# Mutating an antibody Fv against a bacterial response regulator

Target, a response regulator transcription factor from the Terrabacteria group (possibly a single domain): MPCLLRGAAPQPINPGAVTQPEELSPSELRVLRHLPTNLTRPEIARALYVSINTINTHIRNVYSKLGAHDRSSAVQCARELGLLSTRLSGTSPK

Starting Fv: VH: EVQLQQSGTVLARPGASVKMSCEASGYTSTNYSIHWVKQRPGQGLEWIGAINLSNGKTSYIQKFKGKAKLTAVTSTTSVYMELSSLTNEDSAVYYCTLRDLLDDTYYWGQGTLVTVSA VL: EIVLTQSPVTLSVTPGDSVSLSCRASRDIHDEFHWFQQTSHESPRLLIKYADELESGIPSRFSGSGSGTDFTLSINSVETEDFGMYFCQQHDSSSYTFGGGTKLEIK

The site combines the target's helical residues Arg41, Arg60, Ser64, Arg71 and Ser72 with loops around Thr37–Thr40 and His69–Asp70. In the starting model, the light chain meets Thr37–Arg41 and His69–Ser72, while the heavy chain reaches Arg41, Arg60, Ser64, His69 and the N-terminus. All structures and binding changes here are computed, not measured.

Antibody residues carry H: or L: for the heavy or light chain, numbered sequentially along each, and target residues have no prefix. The baseline is the best design so far.

Design 1. H:Ser33→Thr replaces a CDR-H1 residue with no steady target contact. The mutation is predicted to be neutral and is not kept. Threonine rests against His69, but its added methyl group apparently contributes too little to matter alone.

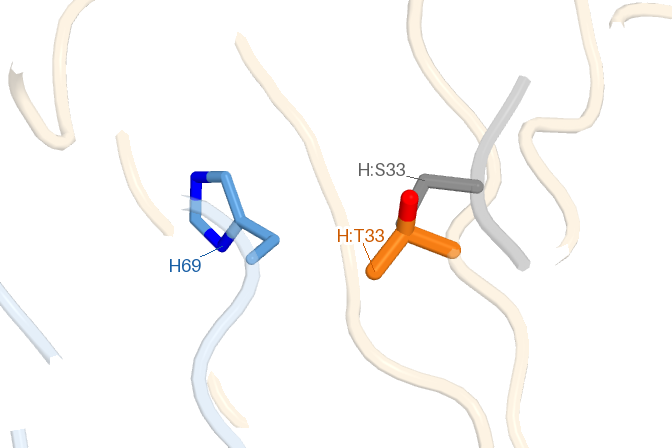
H:Ser33→Thr beside His69, with the old side chain in gray, the new one in orange and the target in blue. The close-ups each come from a single predicted structure, whose polar contacts are dashed; the text follows the consensus of the predictions, so the two can differ.

Design 2. L:Glu32→His changes a CDR-L1 residue that forms a salt bridge with Arg41 and lies against Arg71. The calculation strongly disfavors it and finds no reliable binding pose. A carboxylate suits a position between two arginines, and a mostly uncharged histidine probably cannot replace it.

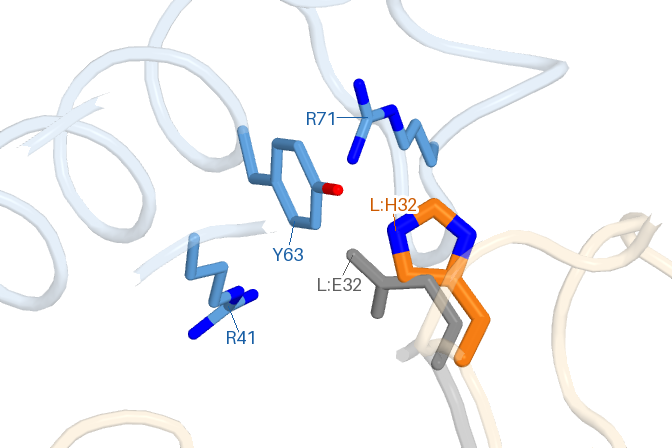
L:Glu32→His laid onto the baseline pose, with Arg41, Tyr63 and Arg71.

Design 3. L:His30→Tyr alters a CDR-L1 residue that hydrogen bonds to the Thr37 backbone and contacts Asn38 and Arg71. This is predicted to diminish binding sharply, and the pose becomes uncertain. The larger ring may be unable to fit against the loop while keeping that hydrogen bond.

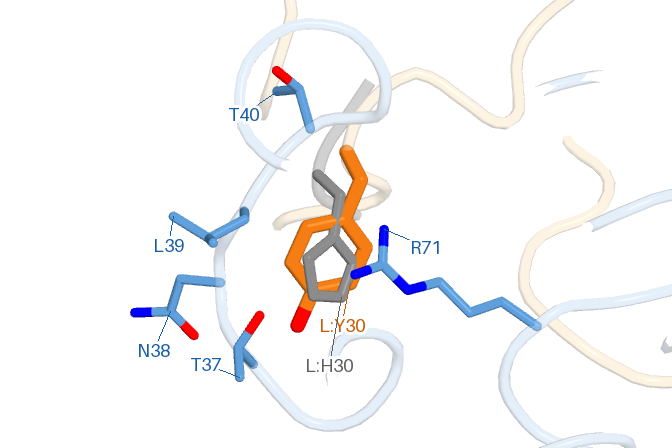
L:His30→Tyr with Thr37, Asn38, Leu39, Thr40 and Arg71.

Design 4. H:Tyr32→Val/H:Leu101→Gly/H:Leu102→Glu/L:Asp92→Phe spans three loops. H:Tyr32 has no steady contact, the CDR-H3 leucines 101 and 102 lie against His69 and Arg60 respectively, and L:Asp92 hydrogen bonds to Ser72 through its backbone. The set is predicted to be highly deleterious, with no dependable pose. Glycine removes a side chain from His69 and may loosen the loop, but no single mutation can be blamed.

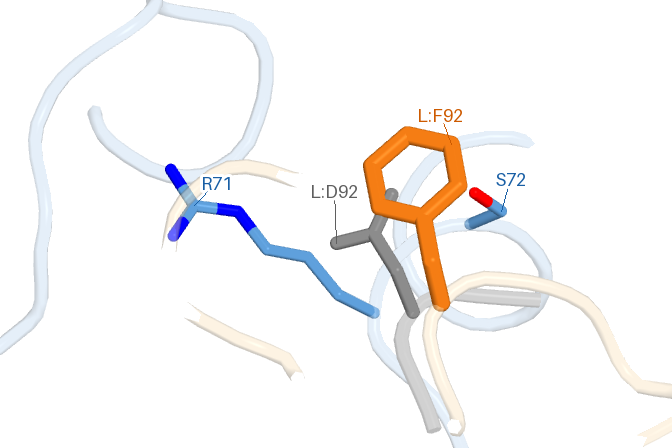
L:Asp92→Phe laid onto the baseline pose, with Arg71 and Ser72.

Design 5. H:Leu102→Glu now changes the leucine against Arg60 by itself. It is disfavored by the calculation, so the starting design remains the baseline. No trustworthy pose emerges, although an acid beside an arginine looks attractive. Lost nonpolar contact, or the cost of desolvating a poorly placed carboxylate, may outweigh the attraction.

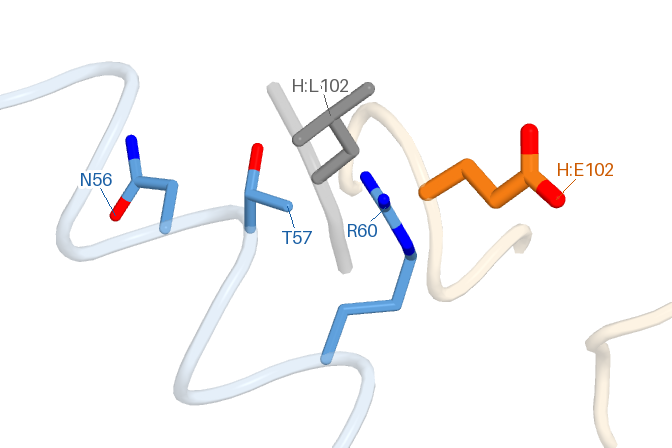
H:Leu102→Glu with Asn56, Thr57 and Arg60.

Design 6. L:His30→Arg returns to the histidine that meets the Thr37 backbone, Asn38 and Arg71. The mutation is predicted to boost binding and becomes the baseline. Arginine keeps those contacts and adds a hydrogen bond to the Leu35 backbone. Its flexible chain and multiple donors probably reach the carbonyls as neither ring can, which seems to outweigh the nearby positive charge of Arg71.

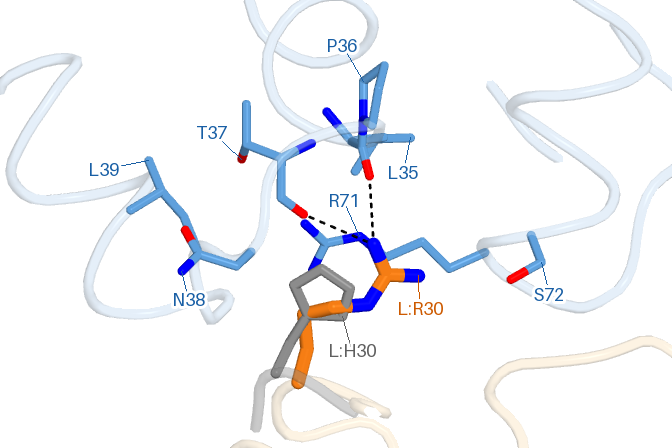
L:His30→Arg with Leu35 through Leu39, Arg71 and Ser72.

Design 7. H:Ser33→Thr/H:Leu101→Val/H:Leu102→Lys/H:Asp104→Glu revises CDR-H1 and CDR-H3. In the current baseline, H:Leu101 contacts His69, H:Leu102 lies along Asn56, Thr57 and Arg60, and neither H:Ser33 nor H:Asp104 has a steady partner. The combination is predicted to be beneficial, and all four mutations are carried forward.

H:Thr33 meets His69, H:Val101 contacts Tyr63 and His69, and the H:Lys102 backbone hydrogen bonds to Arg60. H:Glu104 forms salt bridges with Arg41 and Arg60, plausibly thanks to its extra methylene. Elsewhere, H:Asn31 and H:Asn55 gain bonds to the target backbone, while the L:Glu32–Arg41 and L:Asp92–Ser72 links disappear. The gain cannot be assigned to any one mutation.

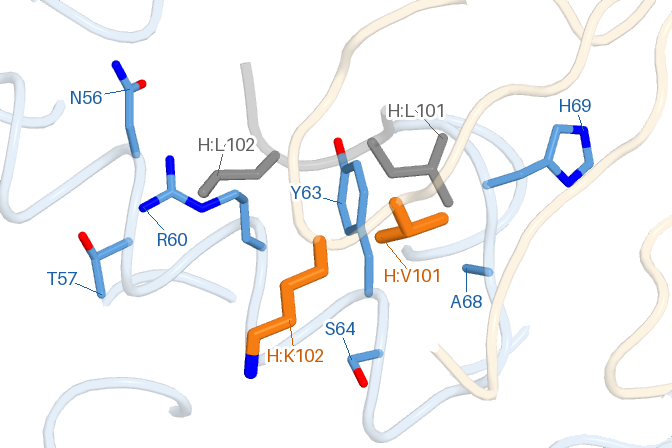
H:Leu101→Val/H:Leu102→Lys with Asn56, Thr57, Arg60, Tyr63, Ser64, Ala68 and His69.

Design 8. H:Ser29→Glu/H:Lys57→Asn/L:Ser94→Leu/L:Tyr96→Phe affects both chains. H:Ser29 has no steady contact, H:Lys57 grazes Met1, L:Ser94 brushes Ser72, and L:Tyr96 in CDR-L3 rests on Asp70 and hydrogen bonds to it. The calculation strongly disfavors the set and cannot place the antibody with confidence. Removing the tyrosine hydroxyl is one plausible cause, but the other mutations could matter as much.

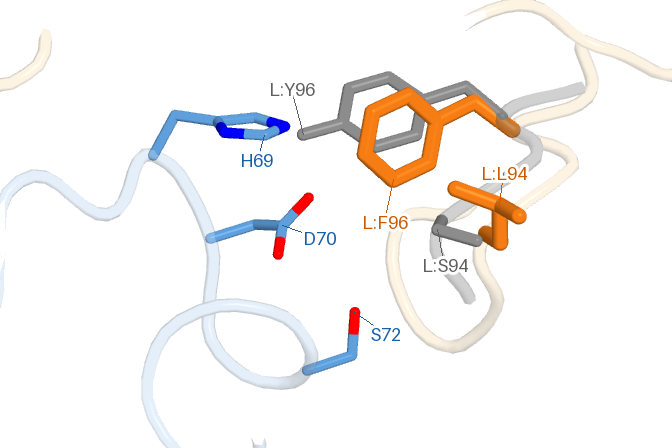
L:Ser94→Leu/L:Tyr96→Phe laid onto the baseline pose, with His69, Asp70 and Ser72.

Design 9. L:Ser95→Val changes a CDR-L3 residue with no steady target contact. It is predicted to diminish binding and is dropped. Valine makes no steady contact either, yet H:Leu53 and H:Asn55 lose hydrogen bonds to the backbone of Ile13 and Pro2. The effect may be indirect, through loop shape, since local contacts do not explain it.

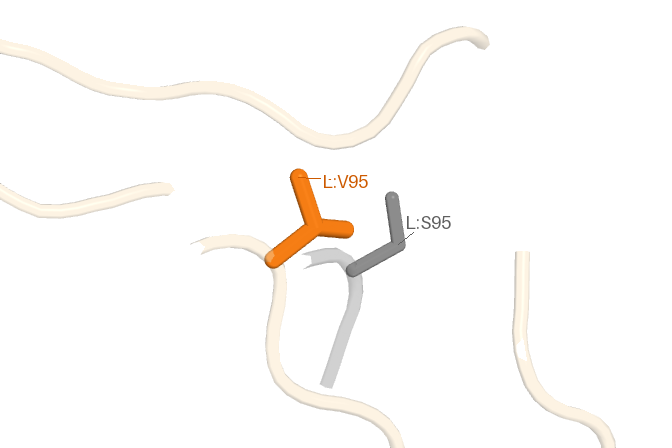
L:Ser95→Val, with no target residue close enough to be drawn.

Design 10. H:Ser54→Leu enlarges a CDR-H2 residue that lightly touches Leu4 and Pro10–Ile13. Predicted binding is essentially unchanged, and the baseline stands. Leucine only skims Pro12 and Ile13, while neighboring residues lose contacts with Ile13, Ala17 and Gly67. The target's N-terminal stretch seems to offer no firm pocket for it.

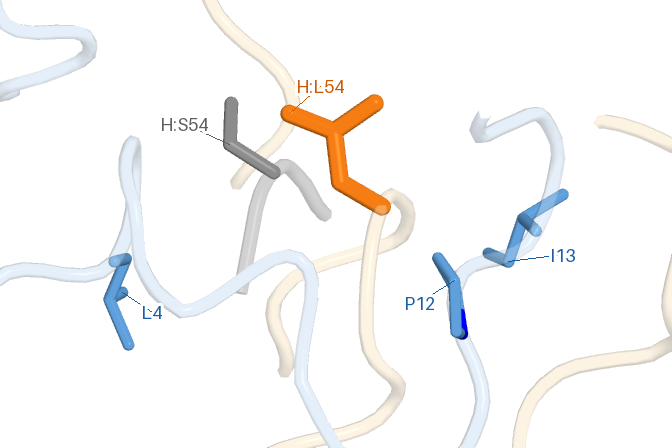
H:Ser54→Leu with Leu4, Pro12 and Ile13.

Design 11. H:Asn55→Asp replaces a CDR-H2 amide that hydrogen bonds to the Pro2 backbone. The mutation is predicted to be severely deleterious, leaving the pose in doubt. Asparagine can donate a hydrogen bond to a carbonyl, whereas the similarly shaped aspartate cannot and brings a negative charge, which may explain the loss.

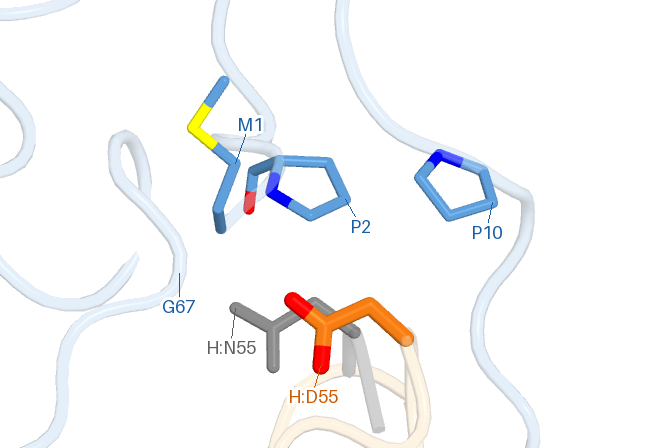
H:Asn55→Asp laid onto the baseline pose, with Met1, Pro2, Pro10 and Gly67.

Design 12. L:Arg30→Tyr exchanges the arginine that bonds to the Leu35 and Thr37 backbone and contacts Asn38 and Arg71. A large drop in binding is predicted, with no reliable pose. Tyrosine removes the repulsion from Arg71 but, as in design 3, seems poorly shaped to serve the loop's carbonyls.

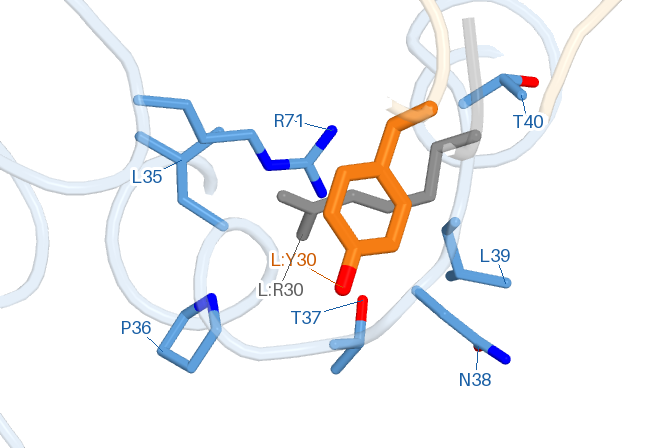
L:Arg30→Tyr with Leu35 through Thr40 and Arg71.

Design 13. L:Tyr50→Phe removes the hydroxyl from a CDR-L2 residue that both lies against Arg41 and hydrogen bonds to it. The calculation disfavors the mutation, and tyrosine stays. The ring still contacts Arg41, but the hydrogen bond is gone, which is the likeliest cause. Contacts also shift elsewhere: L:Glu32 and L:Asp92 regain their earlier partners and H:Ser59 bonds to His69, while H:Asn31 and H:Thr33 lose contacts.

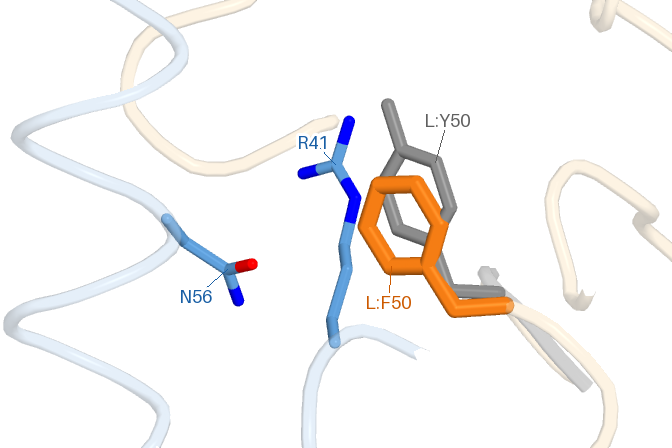
L:Tyr50→Phe with Arg41 and Asn56.

Design 14. H:Lys57→Met changes a CDR-H2 residue that only grazes Met1. It is predicted to diminish binding greatly, and no convincing pose is found. So slight a contact does not explain the result. Lysine's charge may support the loop or act at longer range, and its replacement could also have contributed in design 8.

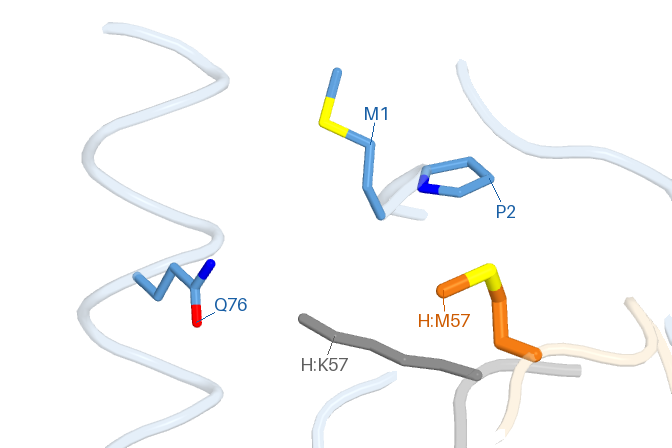
H:Lys57→Met laid onto the baseline pose, with Met1, Pro2 and Gln76.

Design 15. H:Arg99→Phe replaces a CDR-H3 residue in marginal contact with His69. The mutation is favored by the calculation and joins the baseline. Phenylalanine packs against His69, although heavy-chain contacts with Ile13 and the H:Lys102 bond to Arg60 are lost. An aromatic ring probably suits the imidazole better, and removing a positive charge may help against this arginine-rich site.

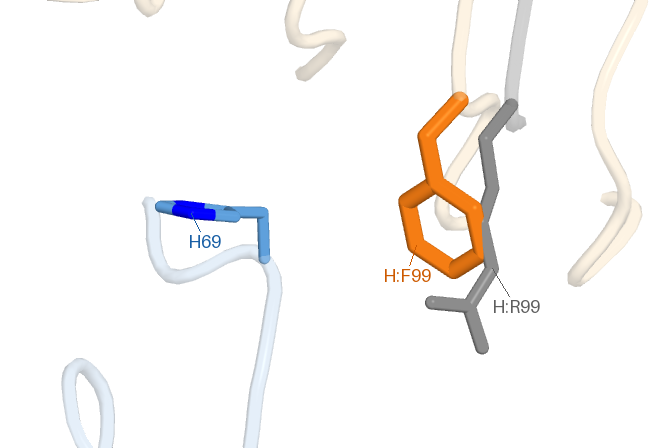
H:Arg99→Phe beside His69.

Design 16. H:Leu53→Phe enlarges a CDR-H2 residue that now has no steady contact. The predicted effect is neutral, so leucine is retained. The ring finds no steady partner either, and H:Asn31 loses its contact with Gly67. Extra bulk here appears to have little to work with.

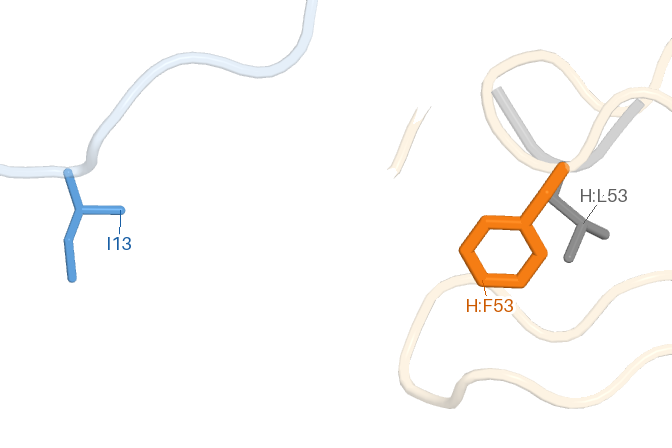
H:Leu53→Phe near Ile13.

Design 17. H:Leu53→Tyr/H:Glu104→Asp/L:Tyr50→Phe/L:Glu53→Gln combines mutations in both chains. H:Leu53 lacks a steady partner, H:Glu104 bridges Arg41 and Arg60, L:Tyr50 bonds to Arg41, and L:Glu53 in CDR-L2 hydrogen bonds to Asn56. Together they are predicted to be deleterious and are set aside.

The pose shifts, and H:Asp104 only brushes Asn56 and Arg60, with both salt bridges gone. L:Phe50 again lacks the Arg41 hydrogen bond, and L:Tyr96 loses its bond to Asp70. L:Gln53 keeps the Asn56 bond and adds contact with Ile52, while H:Tyr53 skims Ile13. Weaker pairing with the arginines is a plausible cause, though only L:Tyr50→Phe has been tested alone.

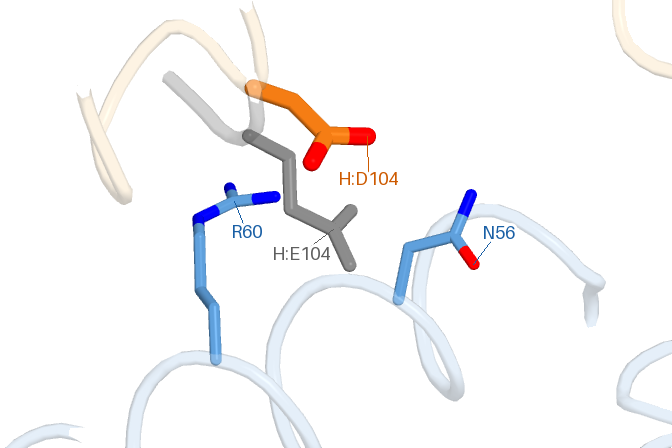
H:Glu104→Asp with Asn56 and Arg60, the baseline binder laid onto the new pose.

The best overall is design 15, which carries H:Ser33→Thr/H:Arg99→Phe/H:Leu101→Val/H:Leu102→Lys/H:Asp104→Glu/L:His30→Arg. It is predicted to bind far better than the starting Fv, and its interface is modelled with confidence.

Final Fv: VH: EVQLQQSGTVLARPGASVKMSCEASGYTSTNYTIHWVKQRPGQGLEWIGAINLSNGKTSYIQKFKGKAKLTAVTSTTSVYMELSSLTNEDSAVYYCTLFDVKDETYYWGQGTLVTVSA VL: EIVLTQSPVTLSVTPGDSVSLSCRASRDIRDEFHWFQQTSHESPRLLIKYADELESGIPSRFSGSGSGTDFTLSINSVETEDFGMYFCQQHDSSSYTFGGGTKLEIK

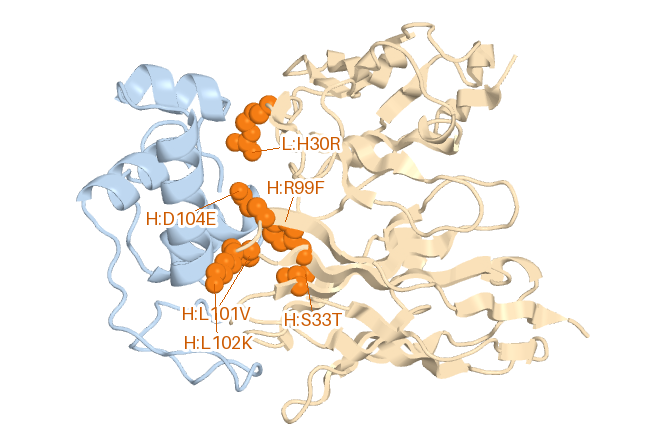
The final complex, with the target in pale blue, the binder in pale orange and the mutated side chains as orange spheres.

Against this target, the predictions favor well-placed acids facing the arginines. Glutamate at H:104 reaches Arg41 and Arg60, though it is only tested alongside other mutations, and glutamate at L:32 pairs with Arg71 in the final model. Arg41 also prefers tyrosine at L:50, with both ring and hydroxyl. Around His69, the calculation favors phenylalanine at H:99, accompanied by the compact H:Val101 and H:Thr33.

The target's exposed backbone calls for hydrogen-bond donors, above all arginine at L:30 for Leu35 and Thr37. H:Asn31 serves the Tyr63 and Ala68 backbone, and L:Asp31, L:Glu53 and L:Tyr96 add bonds to Arg41, Asn56 and Asp70 respectively.

The predictions argue against tyrosine at L:30, histidine at L:32, phenylalanine at L:50 and acids at H:55 or H:102, so negative charge is not welcome everywhere. They also favor leaving H:Lys57 and L:Ser95 alone despite their slight or absent contacts, and show no benefit from larger hydrophobic side chains at H:53 or H:54.